# Substitutions in a nanobody designed against a ferredoxin subunit

The target was the ferredoxin subunit of a non-heme iron oxygenase.

Target sequence: MAFIEVAKLKDLEPGQAKHVKANNQEIAIFNVDGNIYATTNICLHVGGPLGEGNLEGNTITCPWHGWQYDVINGQCKTIPTFKLQTYKVKIENGKIMVDV

Starting nanobody, numbered sequentially along the chain: QVQLQESGGGLVQAGGSLRLSCAASGRTSSIDVIGWFRQAPGKEREFVATVSVILGITVYADFVKGRFTLSRDNAKNMVYLQMNSLKPEDTAVYYCGALALPPGSTPDDFDMYWGQGTQVTVSS

Co-folded model of the target and the binder:
Amino acid sequence: MAFIEVAKLKDLEPGQAKHVKANNQEIAIFNVDGNIYATTNICLHVGGPLGEGNLEGNTITCPWHGWQYDVINGQCKTIPTFKLQTYKVKIENGKIMVDV
Amino acid sequence: QVQLQESGGGLVQAGGSLRLSCAASGRTSSIDVIGWFRQAPGKEREFVATVSVILGITVYADFVKGRFTLSRDNAKNMVYLQMNSLKPEDTAVYYCGALALPPGSTPDDFDMYWGQGTQVTVSS
């Protein structure tokens, strides 16, 4: 596992979500009031792209069927038995780094 | 509705393997997601591995780390979990779970269907 640059911090504004790829993994990154979080991009329903969804506060809504998740801890709010894989994030020299 | 029946649980030594089976019956065409969940004593039920029926996308919980493999036999309406390199912390009741979303439903209308569970016990 290693930290890999997936984006520039300037390219992910507060309230934005983005789909990125690292080490053949589909990852979603989120800016929640200046704090950057990362989860799998793969919605646990039927695989919808979480990074293309609507982020409100710390809640991402999948654009396909509206499943909702807490992006900080990965908890599925729609069906509580589900939890997303999350990834460690650090900011280094204006770069968003994800530990994959 | 949807009925699920698990089998294949048992007692196994650490490092061993088990294969769980789930037979689905009833309105199986309404299933969007099917797979495996587990509940250890004193813990909440947690996702292990699921597959989206239409897209065939399989997802695994972080703790699986390549040790478990979900597979399907659609002709028999069977879903399997091959569990290898078992650890004592894998001890739990394993449930087959299916999610059906009726036409025109909102996310709050999702119906989860559960089997009765099958006990997996991994000894040191």

All structures and changes in binding described here were computed, and none was measured.

## The CDR2 and CDR3 loops

The first mutant, p.Thr50Tyr + p.Leu55Ala, altered two CDR2 residues that lay against target Phe82 and Trp64, respectively. It was a poorer predicted binder than the starting design, which remained the baseline. It could not be placed reliably on the target. Tyrosine may have been too bulky beside Phe82, although its effect was not isolated.

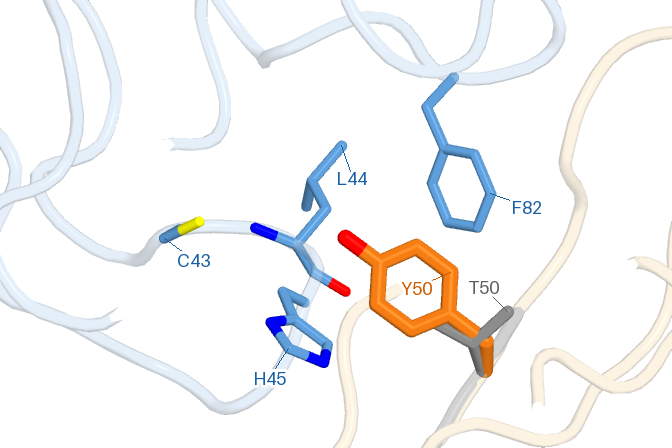
Close-up of p.Thr50Tyr, overlaid on the earlier pose near target Leu44, His45 and Phe82, with the old side chain gray, the new one orange and target residues blue. Each close-up shows one of several predicted models, with close polar atoms joined by dashes; the text goes by what most predictions agree on, which may be fewer bonds.

The substitution p.Ile54Arg replaced a CDR2 residue that had no persistent contact with the target. This mutant scored below the baseline and was set aside. Its binding position was uncertain, so no contacts could explain the result.

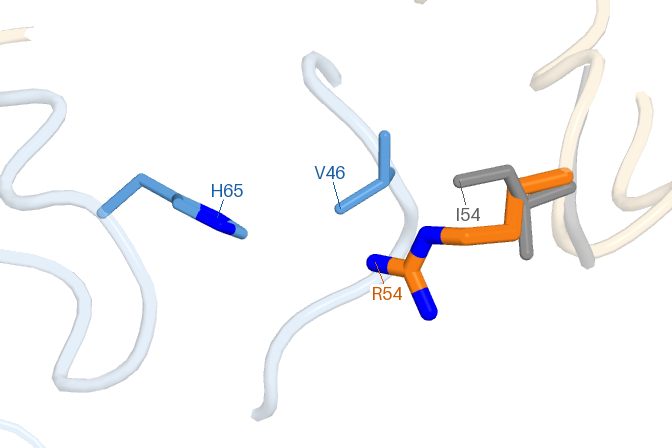
Substitution p.Ile54Arg, overlaid on the earlier pose near target Val46 and His65.

In CDR3, p.Phe110Met + p.Met112Val changed a phenylalanine resting against target His45, Trp67 and Ile79, and a methionine that also met Ile79. The modelled interface deteriorated, and the baseline stood. No dependable pose emerged, perhaps because losing a ring and shortening a nearby side chain left too little nonpolar surface to cover Ile79.

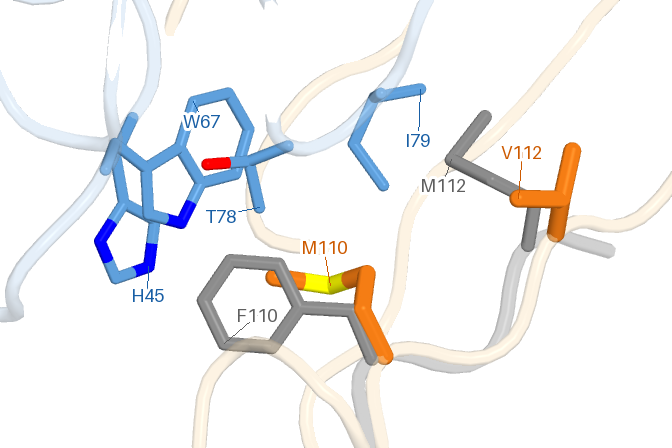
Substitutions p.Phe110Met + p.Met112Val with target His45, Trp67, Thr78 and Ile79.

The CDR2 pair p.Leu55Ala + p.Ile57Leu replaced the leucine against target Trp64 and an isoleucine that only grazed target Ile42, Val46 and Gly47. The mutant was a better predicted binder and became the baseline. Ala55 brushed Val46, Leu57 settled against Ile42 and Val46, and framework Trp114 gained contact with target Thr81. Leucine's different branching may have fitted this aliphatic patch more closely, though neither substitution could be credited alone.

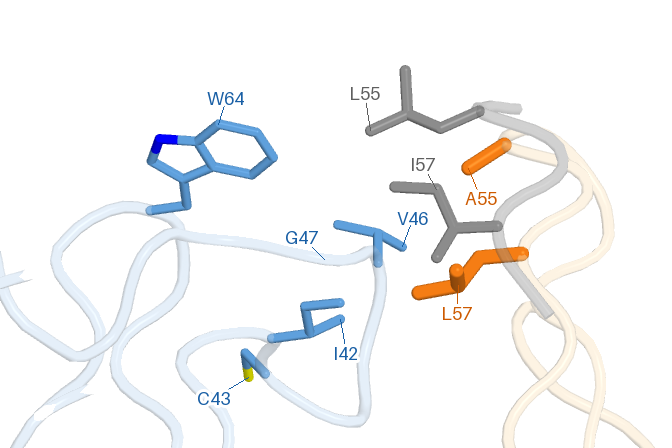
Substitutions p.Leu55Ala + p.Ile57Leu with target Ile42, Val46, Gly47 and Trp64.

## CDR1 and the neighbouring loops

The mutant p.Val33Ile + p.Ile54Arg combined a change in CDR1, where valine lightly touched target His45 and Phe82, with a change at Ile54, still without a stable contact. The modelled interface improved, and both substitutions entered the baseline. In a shifted pose, Ile33 nestled against target Leu44, Trp67 and Phe82, and Arg54 lay against target Val46. Binder Ser52 formed a hydrogen bond to the Leu44 backbone, and binder Val59 reached target Gln85. Hydrogen bonds from binder Asp32 to His45 and from the binder Phe47 backbone to target Thr81 were lost. Since arginine alone had scored lower earlier, any benefit from it probably depended on the surrounding substitutions.

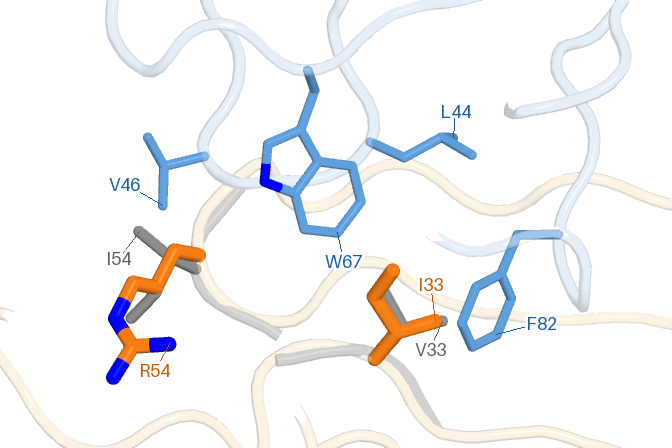
Substitutions p.Val33Ile + p.Ile54Arg with target Leu44, Val46, Trp67 and Phe82, the old binder overlaid on the new pose.

With p.Ile33Val + p.Leu99Val, the isoleucine facing target Leu44, Trp67 and Phe82 was shortened, as was the CDR3 leucine facing target Trp67, Ile79 and Phe82. The mutant scored below the baseline and was dropped. Val99 kept the same partners, but the pose moved and Val33 met His45 and Phe82 instead. The hydrogen bonds of binder Asp32 and Phe47 returned, while Arg54 lost target Val46. This suggested that filling the hydrophobic patch mattered more than those bonds.

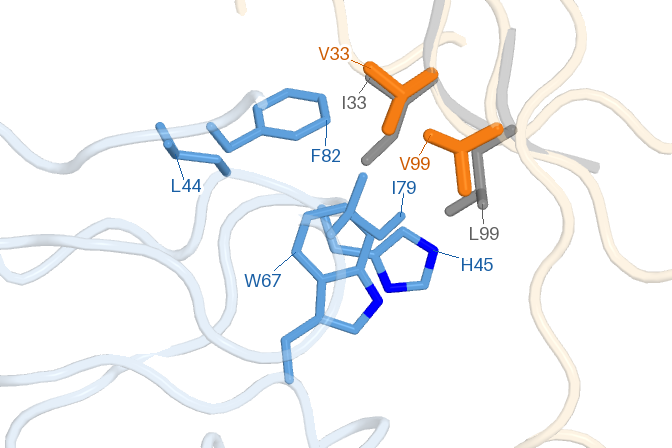
Substitutions p.Ile33Val + p.Leu99Val with target Leu44, His45, Trp67, Ile79 and Phe82, the old binder overlaid on the new pose.

Two leucines were exchanged in p.Leu57Gln + p.Leu99Met, the first lying against target Ile42 and the second against target Trp67, Ile79 and Phe82. The result was a poorer predicted binder, and the baseline was kept. Gln57 formed hydrogen bonds to target Thr40 and the Ile42 backbone, Met99 retained leucine's partners, and binder Pro107 lost target Thr78. The new bonds may not have repaid the cost of stripping water from an amide, or flexible methionine may have fitted less well.

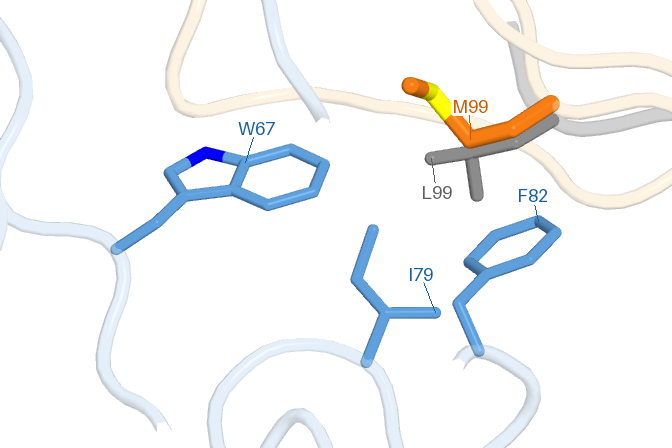
Substitution p.Leu99Met with target Trp67, Ile79 and Phe82.

## CDR3 and the surrounding contacts

The pair p.Leu57Asn + p.Phe110Glu put polar residues in place of the leucine against target Ile42 and of Phe110, which in this baseline had no consistent partner. The modelled interface deteriorated, so neither was retained. Asn57 only skimmed target Ile42 and Leu44, while Glu110 and binder Asp32 formed hydrogen bonds to target His45. These polar contacts apparently did not compensate for the nonpolar surface removed.

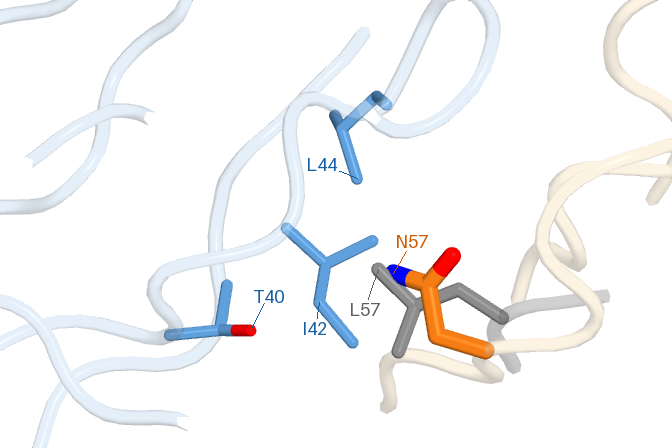
Substitution p.Leu57Asn with target Thr40, Ile42 and Leu44.

On its own, p.Phe110Ile replaced the same unengaged ring with a branched aliphatic side chain. The mutant scored below the baseline and was discarded. Ile110 found no lasting partner either, so the contacts did not account for the difference.

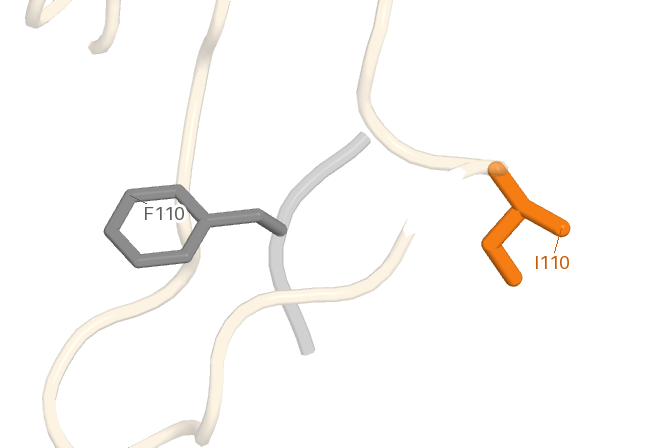
Substitution p.Phe110Ile, the old binder overlaid on the new pose, with no target residue close enough to be drawn.

In CDR2, p.Thr50Ile + p.Arg54Phe altered the residues touching target Phe82 and Val46, respectively. This was a much poorer predicted binder, and the baseline was unchanged. Both new side chains kept those partners. Binder Ser52 gained a hydrogen bond to the backbone of target His45 and Met112 reached target Ile79, while Pro107 lost target Thr78. These changes did not explain so large a decline, but greater hydrophobicity was evidently not sufficient here.

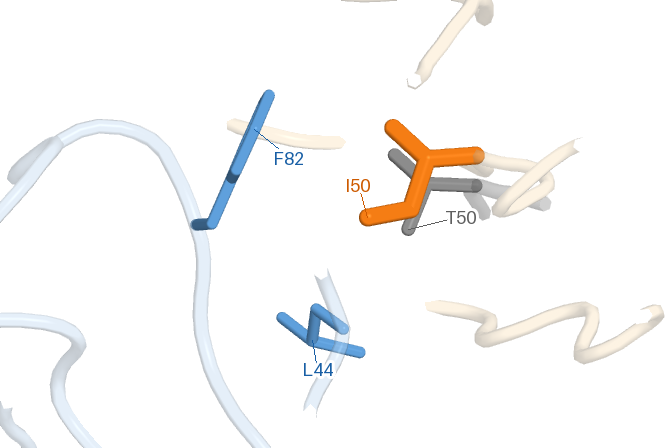
Substitution p.Thr50Ile with target Leu44 and Phe82.

The CDR3 mutant p.Pro107Met + p.Met112Gln replaced a proline against target Thr78 and a methionine against target Thr81 and Phe82. It scored below the baseline and was not pursued. Met107 lay against target Gly66, and Gln112 formed a hydrogen bond to Thr81 but no longer covered Phe82. Losing that nonpolar contact was a plausible cause, although the two effects could not be separated.

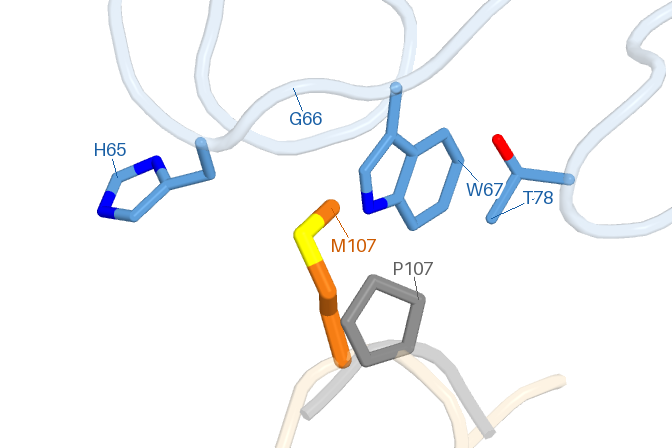
Substitution p.Pro107Met with target His65, Gly66, Trp67 and Thr78.

The substitution p.Phe110Tyr added a hydroxyl group to the CDR3 ring that lacked a regular partner. The mutant scored about level with the baseline, which kept phenylalanine. Tyr110 formed a hydrogen bond to target Trp67 and rested against Trp67 and Ile79. The cost of desolvating the hydroxyl may have offset these additions.

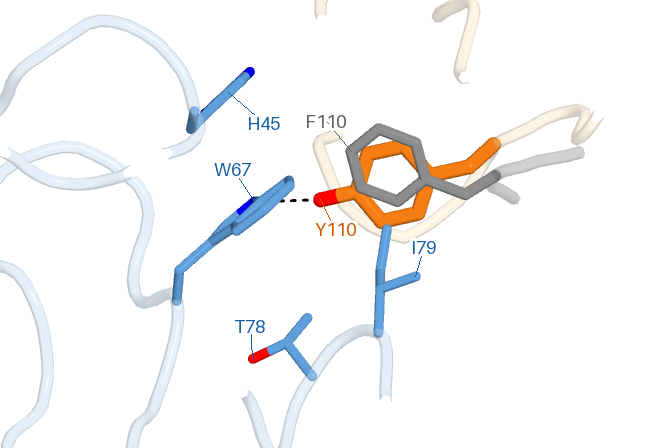
Substitution p.Phe110Tyr with target His45, Trp67, Thr78 and Ile79.

Leucine took the place of the same unpartnered phenylalanine in p.Phe110Leu. The modelled interface deteriorated, and the baseline held. Leu110 made no sustained contact with the target. Taken with the isoleucine and tyrosine results, this suggested a preference for an aromatic ring, possibly because it supported the shape of CDR3.

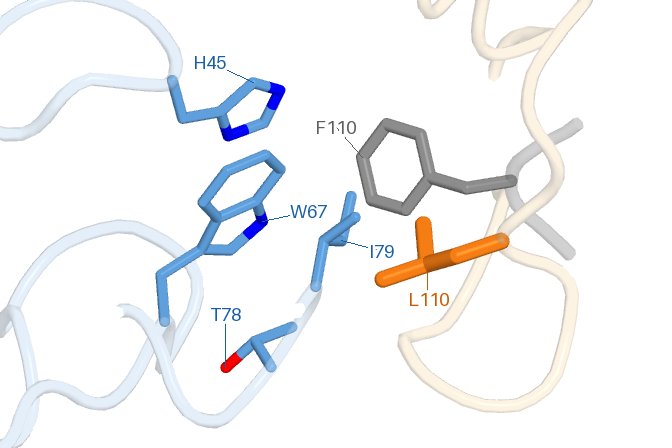
Substitution p.Phe110Leu with target His45, Trp67, Thr78 and Ile79.

## CDR1 and the flanks of the interface

In CDR1, p.Asp32Glu lengthened an acidic side chain that only brushed target His45. The mutant was a better predicted binder and was adopted as the baseline. Glu32 lightly touched both His45 and Val46, while binder Pro107 lost target Thr78. The extra methylene may have positioned the charge more comfortably, but such faint contacts offered little explanation.

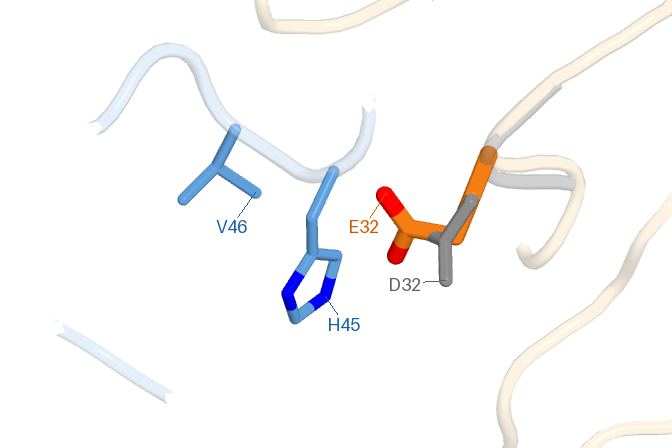
Substitution p.Asp32Glu with target His45 and Val46.

The CDR3 substitution p.Pro107Val removed a proline that now merely grazed target His65 and Trp67. The modelled interface was essentially unchanged, and proline was kept. Val107 made only glancing contact with Trp67, consistent with a peripheral position that did not strictly require proline.

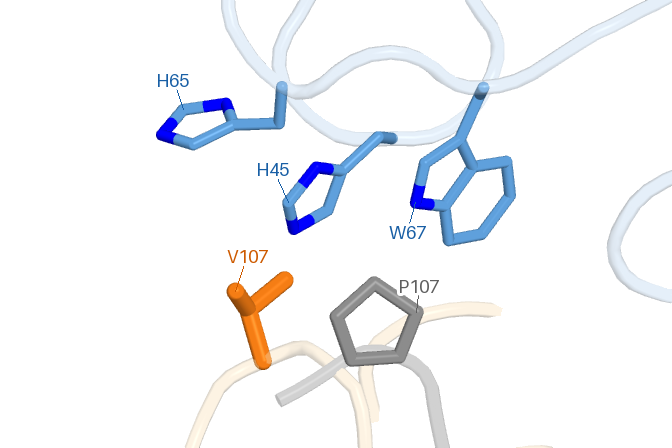
Substitution p.Pro107Val with target His45, His65 and Trp67, the old binder overlaid on the new pose.

The mutant p.Ile33Phe + p.Val59Gln changed the isoleucine set against target Leu44, Trp67 and Phe82, together with the CDR2 valine against target Gln85. It scored far below the baseline and was abandoned. Its placement on the target was unreliable. A rigid ring may have overfilled the space that isoleucine occupied, though glutamine could also have contributed.

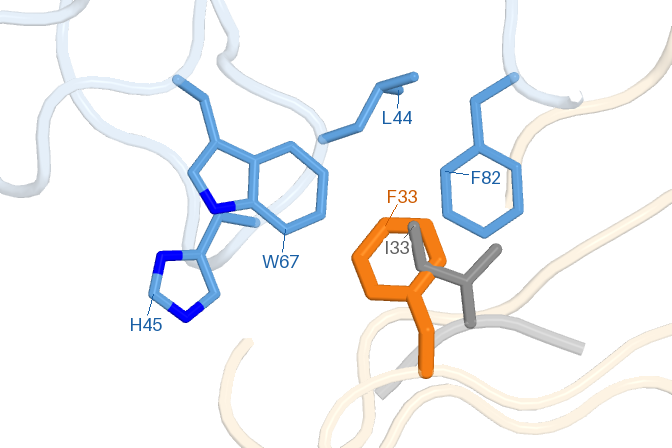
Substitution p.Ile33Phe with target Leu44, His45, Trp67 and Phe82.

In p.Arg54Thr + p.Leu57Trp, the CDR2 residues lying against target Val46 and Ile42 were shortened and enlarged, respectively. The modelled interface deteriorated sharply, leaving the baseline in place. Trp57 still met Ile42, but Thr54 had no stable contact. Binder Ile33 and Ser52 both lost target Leu44, including the serine's backbone hydrogen bond. New contacts from binder Glu32 and Ile33 to target His45, and from Phe47 to Leu44, apparently could not replace that arrangement.

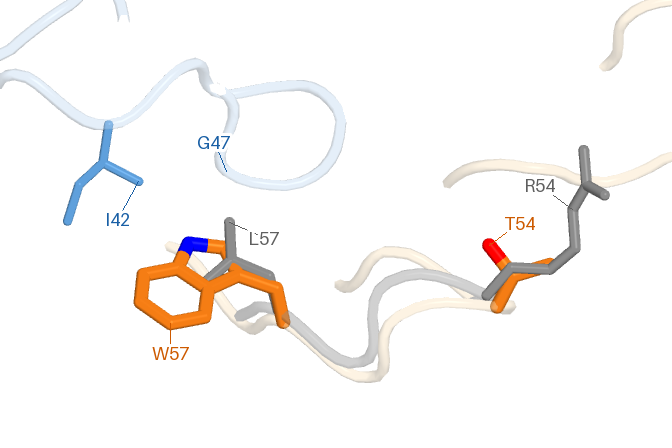
Substitutions p.Arg54Thr + p.Leu57Trp with target Ile42 and Gly47, the old binder overlaid on the new pose.

The single substitution p.Ile33Arg introduced a charge where isoleucine met target Leu44, Trp67 and Phe82. It gave a far poorer predicted binder and was not retained. No trustworthy pose was obtained, probably because a long, charged side chain could not be accommodated among these hydrophobic residues.

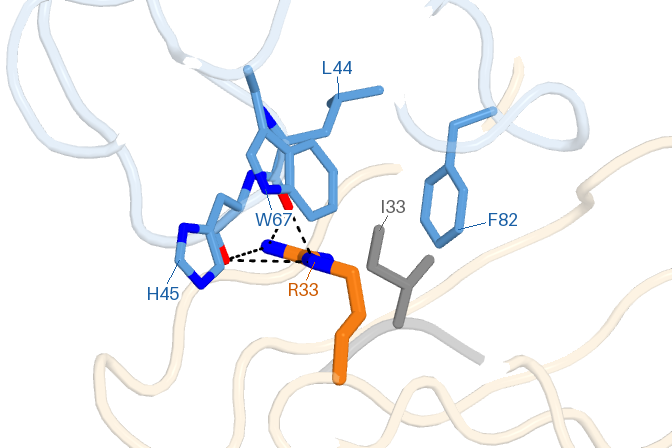
Substitution p.Ile33Arg with target Leu44, His45, Trp67 and Phe82.

## The interface as a whole

The best design carried p.Asp32Glu + p.Val33Ile + p.Ile54Arg + p.Leu55Ala + p.Ile57Leu. It was a far better predicted binder than the starting nanobody, although its interface was modelled with only moderate confidence.

Final sequence: QVQLQESGGGLVQAGGSLRLSCAASGRTSSIEIIGWFRQAPGKEREFVATVSVRAGLTVYADFVKGRFTLSRDNAKNMVYLQMNSLKPEDTAVYYCGALALPPGSTPDDFDMYWGQGTQVTVSS

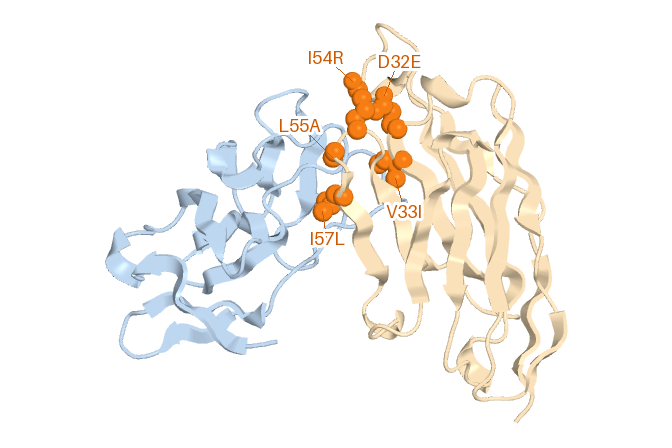
The final complex, with the target pale blue, the binder pale orange and the side chains that differ from the start shown as orange spheres.

The predictions favored close nonpolar coverage of target Leu44, Trp67, Ile79 and Phe82. Medium-sized aliphatic side chains, Ile33 and Leu99, supplied much of it, supported by binder Phe37, Thr50 and Met112 against Phe82. Position 110, which met Ile79 in the final model, favored an aromatic ring, with phenylalanine and tyrosine about equal.

Along CDR2, the preferred arrangement had Ser52 bonded to the target Leu44 backbone, Arg54 and Ala55 against target Val46, Leu57 against target Ile42 and Val59 against target Gln85. Binder Leu101 met target His45, and Trp114 met target Thr81. Glutamate was favored over aspartate at binder position 32, while position 107 tolerated valine as well as proline.

The predictions argued most directly against arginine at binder position 33 and against isoleucine or leucine at 110. On the weaker evidence of paired substitutions, they also disfavored larger residues at 50, aromatic rings at 33, 54 and 57, and shortening both 33 and 99. Above all, they gave no support to trading nonpolar contact for hydrogen bonds, as mutants with polar side chains at 57 or 112 gained such bonds and still scored lower.